User: The binder covers a surface of helices, strands and loops on a winged helix-turn-helix transcriptional regulator from Selenomonas.

The target sequence is MQGQQHDFVKIAKALSDDNRLRILTSLREGEKCACELLTDLRISQPTLSHHMKILCDAGLVTCRRDRRWAYYSTDAREIDAVAEEFQARFRPVAQAACARCDGRV

The starting 68-residue minibinder is GPVRKLTEEERKEIDEAAEKIEKILDEKVEKGIISEEEAQALFFAAVASIREFGQPDKVIEAVLEAVN

What is that surface like?

Expert: It mixes charged and nonpolar residues, including the target's C35, E36 and D40 in helices, R42 and R68 in loops, and R65 and W69 in strands. All structures and binding outcomes here come from computation, not measurement.

User: Round one changes the binder's second helix with F44R/R51Q. The start has no reliable pose, so neither old residue has known contacts. What happens?

Expert: The model finds this less likely to bind. It still cannot place the binder, so contacts offer no explanation. The start remains the running best.

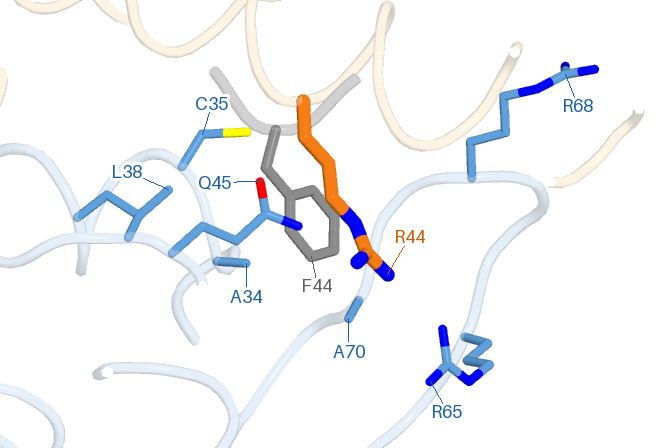
F44R near target A34, L38, Q45 and R65, with the old side chain gray, the new one orange and target residues blue. Each close-up shows one of several predicted models, with close polar atoms joined by dashes; the description keeps to bonds found in a majority of the models.

User: What about E22N/A45M, one change in each of the first two helices, again without known contacts?

Expert: This is more likely to bind, by the model, and becomes the running best. A pose emerges, with binder N22 hydrogen bonding to target R68 through side chain and backbone, and M45 grazing target Q45. The asparagine's bonds may help, but neither change is tested alone.

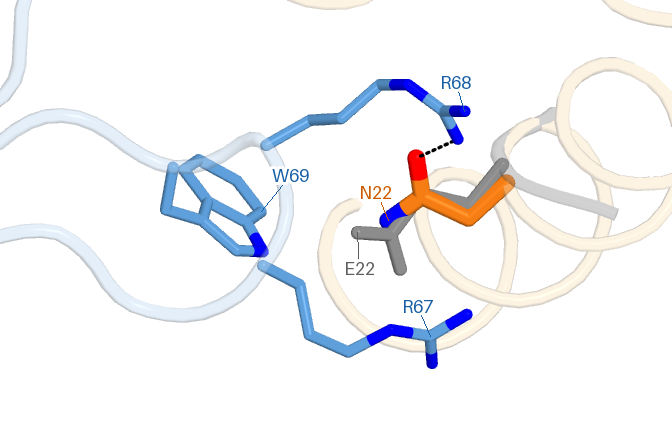
E22N with target R67, R68 and W69.

User: Binder V47, in the second helix, rests against target C35 and W69. How does V47T do?

Expert: Binding is predicted to be more likely, so it carries forward. Threonine keeps those contacts, while binder N22 gains packing on target R67 and loses its backbone bond to R68. A similarly shaped but more polar residue may suit this spot, though the contacts hardly explain the gain.

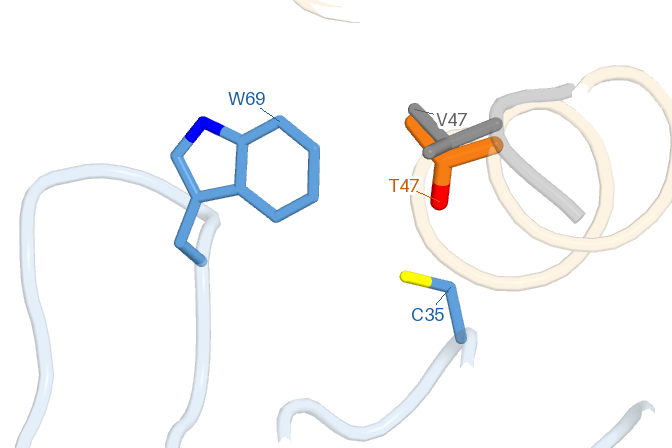
V47T with target C35 and W69.

User: Next is Q40R/F43D, in the same helix. Binder Q40 hydrogen bonds to target R65 and the R68 backbone and lies against R68, while F43 packs against R68 and W69.

Expert: The model rates it far less likely to bind, and the running best stands. No dependable pose remains. Arginine may be repelled by the target's arginines, and aspartate gives up a broad nonpolar face; either could be responsible.

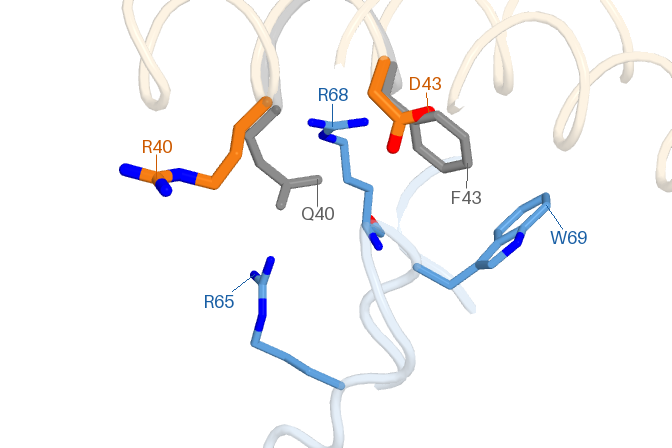
Q40R/F43D laid onto the earlier pose, with target R65, R68 and W69.

User: And D26F/E52D? Binder D26, in the first helix, forms salt bridges with target R67 and R68. E52, in the second, bridges to R42 and touches T39.

Expert: Far less likely to bind, by the model, so it is dropped. The pose dissolves. Phenylalanine cannot form salt bridges, and the shorter aspartate may not reach R42.

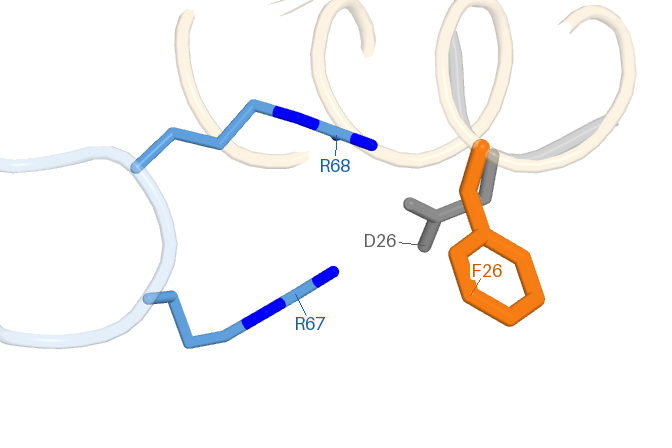
D26F laid onto the earlier pose, with target R67 and R68.

User: G1N/V3L alters the binder's opening loop, where G1 has no lasting contact and V3 touches target D40.

Expert: The predicted chance of binding is about the same, and the running best stays. N1 finds no steady partner and L3 still touches D40, so extra bulk seems to add little.

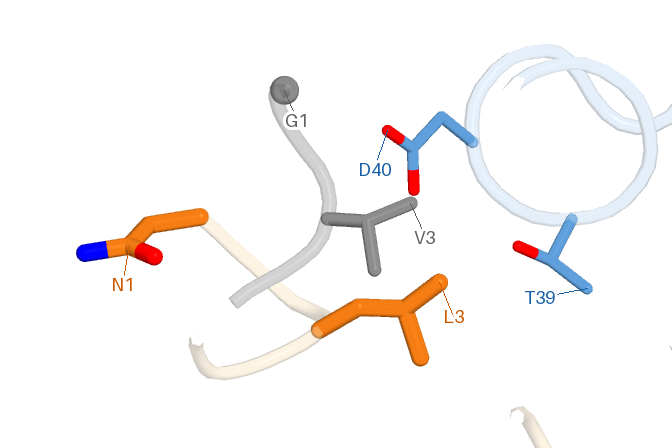
G1N/V3L with target T39 and D40, the old binder laid onto the new pose.

User: What of A18E/A41L? Binder A18, in the first helix, sits against target W69, and A41, in the second, just brushes Q45.

Expert: This pair is far less likely to bind in the model and is discarded. The binder has no settled position. A larger, charged residue may fit poorly against the tryptophan, though leucine could also contribute.

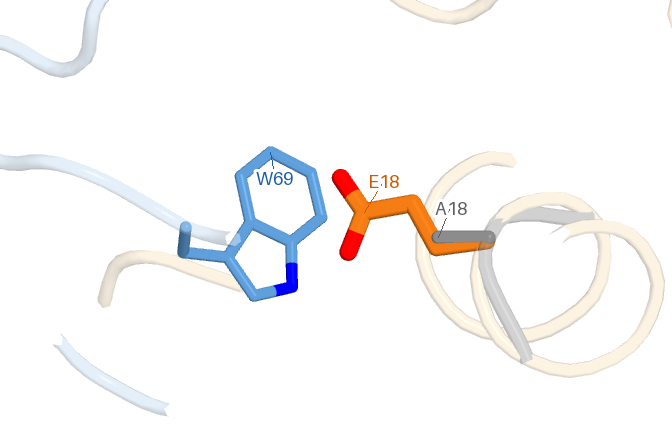
A18E laid onto the earlier pose, with target W69.

User: E36V/E52R replaces the second-helix glutamates that pair with target R68 and R42, respectively.

Expert: By the model, binding becomes far less likely, and the running best holds. Again there is no trustworthy pose. Both salt bridges become impossible, and binder R52 probably faces a like charge in target R42.

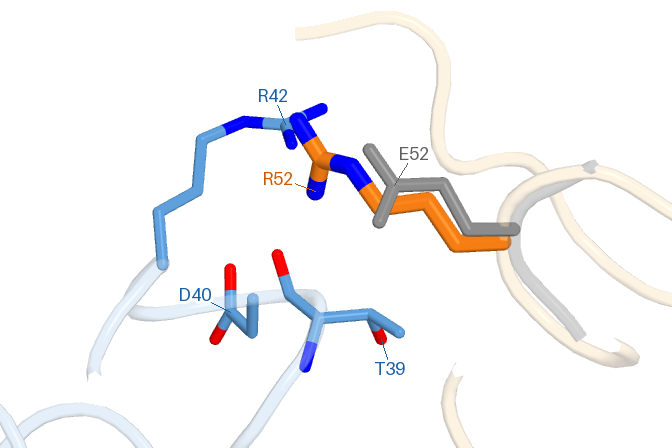
E52R laid onto the earlier pose, with target T39, D40 and R42.

User: Now V3S/F44T. Binder V3 touches target D40, and F44 lies against A34, Q45 and A70.

Expert: The model makes this far more likely to bind, and it is the new running best. S3 adds a hydrogen bond to target D40. T44 keeps A34 and Q45 and trades A70 for L38. The new bond, a better fit for the smaller threonine, or both may account for it.

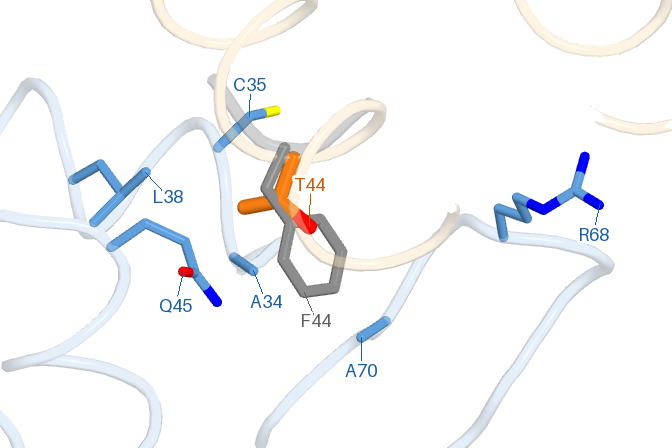
F44T with target A34, L38, Q45 and A70.

User: What does Q40L do alone, given the glutamine's hydrogen bonds to target R65 and R68?

Expert: It is about as likely to bind, by the model, and is not kept. Leucine loses those bonds but still packs against R68, and binder N22 regains its backbone bond to R68. The glutamine's bonds therefore look dispensable.

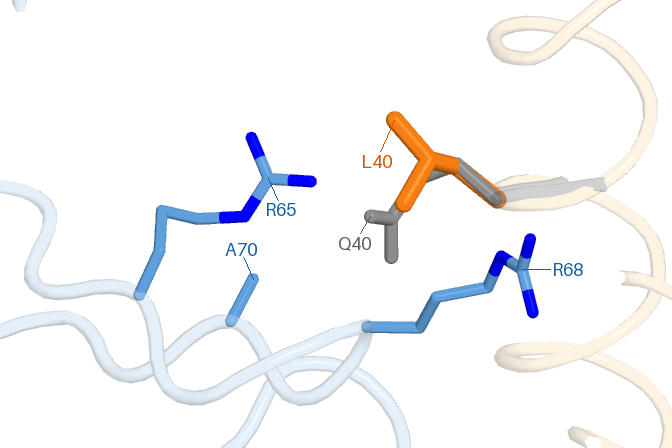
Q40L with target R65, R68 and A70.

User: And R51Y? Binder R51 packs against target E36 and T39, with a salt bridge to the first and a hydrogen bond to the second.

Expert: The model sees little difference, leaving the running best in place. Tyrosine keeps the packing without the polar links, and binder E52 picks up contact with T39. Covering this patch may matter more than charge.

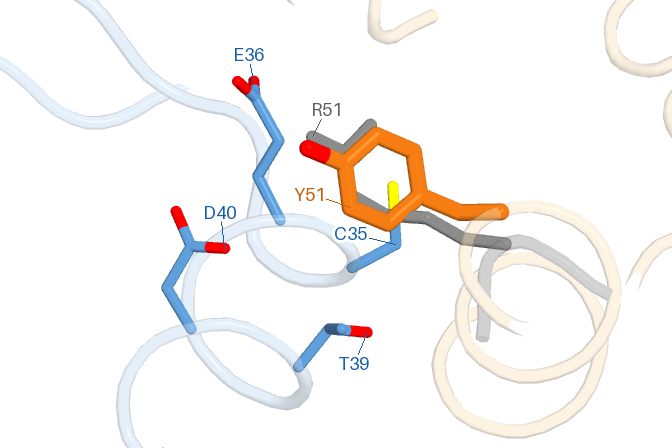
R51Y with target C35, E36, T39 and D40.

User: In F43L/E52M, the binder's phenylalanine starts against target R68 and W69, and its glutamate is paired with R42.

Expert: The result is far less likely to bind, according to the model, and is set aside. L43 keeps the same partners, but M52 touches T39 and loses the salt bridge. Binder I14 leaves target W69, and T44 shifts from Q45 to C35. The lost charge or the smaller side chain at 43 could each be the cause.

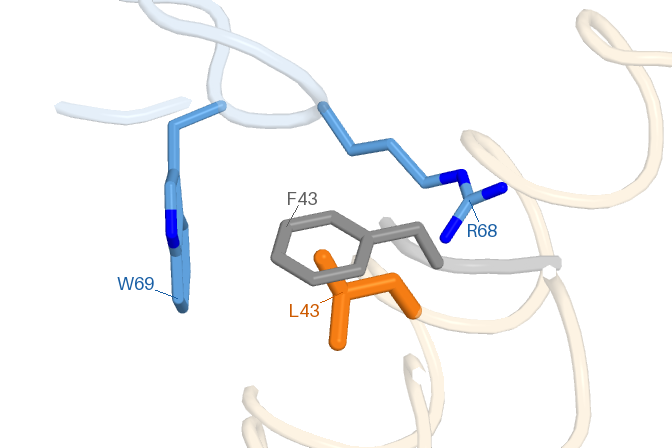
F43L with target R68 and W69.

User: How about S3D/D26E? Binder S3 hydrogen bonds to target D40, and D26 bridges to R67 and R68.

Expert: Predicted binding is far less likely, so neither carries forward. D3 sits near target E36, a like charge, and E26 only skims R68. Binder L25, A39 and Q40 lose their packing on R68, although N22 gains some and A41 settles against Q45. Repulsion and a poorly placed longer acid are both plausible reasons.

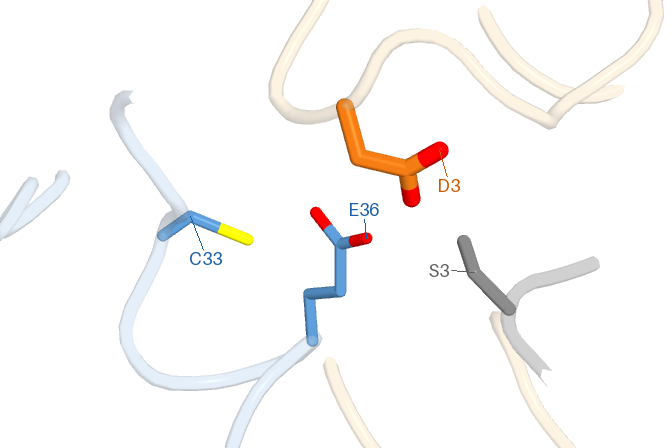
S3D with target C33 and E36, the old binder laid onto the new pose.

User: T44K changes the binder threonine nestled against target A34, L38 and Q45. What follows?

Expert: It is less likely to bind, by the model, and the threonine stays. Lysine loses L38 and brings positive charge near target R65, which probably outweighs binder R51's new contact with C35 and salt bridge to D40.

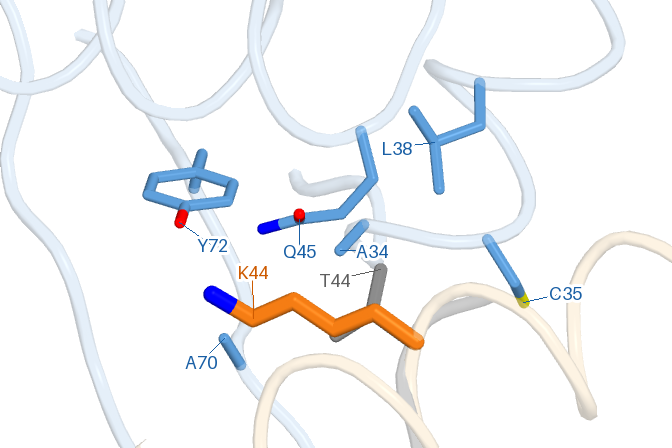
T44K with target A34, L38 and Q45.

User: Then A41H/T47F, where binder A41 has only a glancing contact with target Q45, and T47 meets C35 and W69?

Expert: The model finds binding about equally likely, so the running best is unchanged. H41 packs against Q45, F47 keeps the threonine's partners, and R51 bridges to D40. Binder A18 loses W69 and T44 loses L38, so gains and losses may cancel.

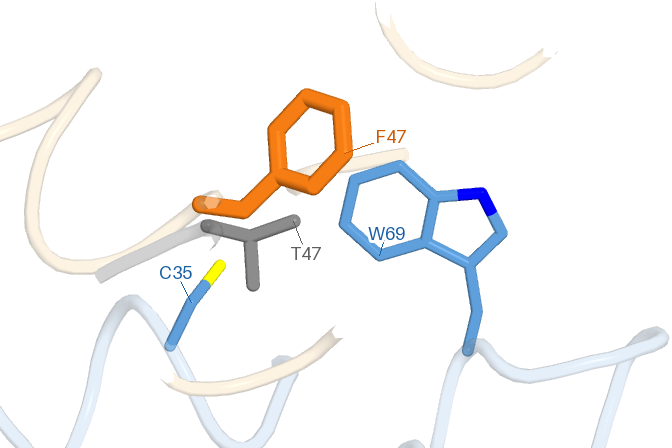
T47F with target C35 and W69.

User: What about E36R, at the binder glutamate paired with target R68?

Expert: That makes binding far less likely in the model, and it is not adopted. No reliable pose survives. This single change suggests that swapping attraction for repulsion beside R68 is enough to upset the interface.

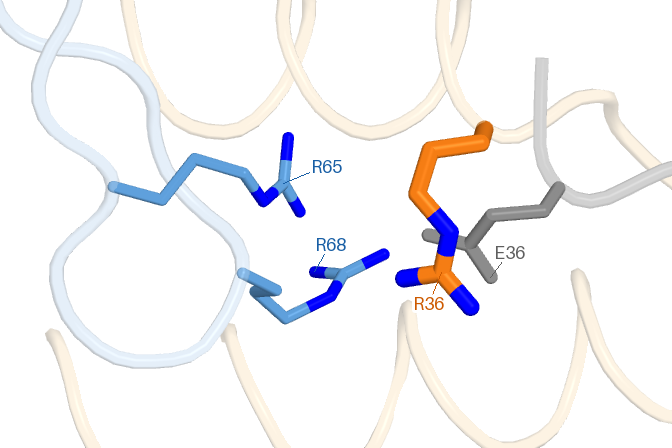
E36R with target R65 and R68.

User: Which design is best overall?

Expert: The one from round nine, carrying V3S/E22N/F44T/A45M/V47T. By the model it is far more likely to bind than the start, and its interface is confidently placed.

Its sequence is GPSRKLTEEERKEIDEAAEKINKILDEKVEKGIISEEEAQALFTMATASIREFGQPDKVIEAVLEAVN

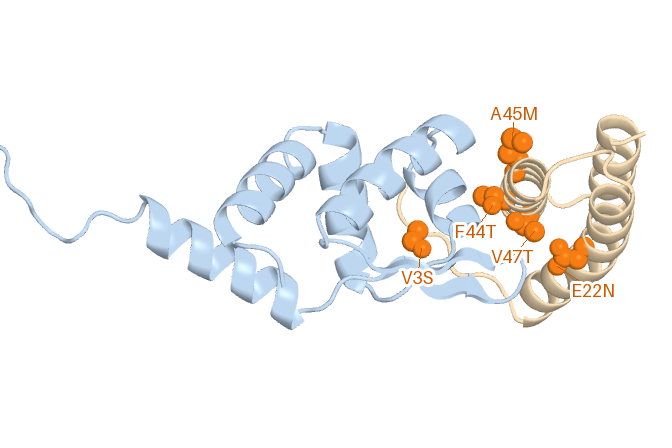
The final complex, with the target pale blue, the binder pale orange and side chains that differ from the start as orange spheres.

User: So what does this target want from a binder?

Expert: The predictions favor acids facing its arginines: binder D26 at target R67 and R68, E36 at R68, and E52 at R42. The evidence is clearest for E36, since the others change only in pairs. Binder N22 adds hydrogen bonding to R68.

They also favor covering target W69 with binder I14, a small A18, an aromatic F43 and T47. Compact T44 against target A34 and L38 is favored together with S3 bonding to target D40. Binder positions 40 and 51 tolerate leucine and tyrosine, which preserve packing, and 47 accepts phenylalanine alongside H41.

They disfavor positive charge near target R65 and R68, as at binder positions 36 and 44. Less certainly, avoid altering the acids at 26 and 52, even conservatively, or placing acids at binder positions 3, 18 and 43.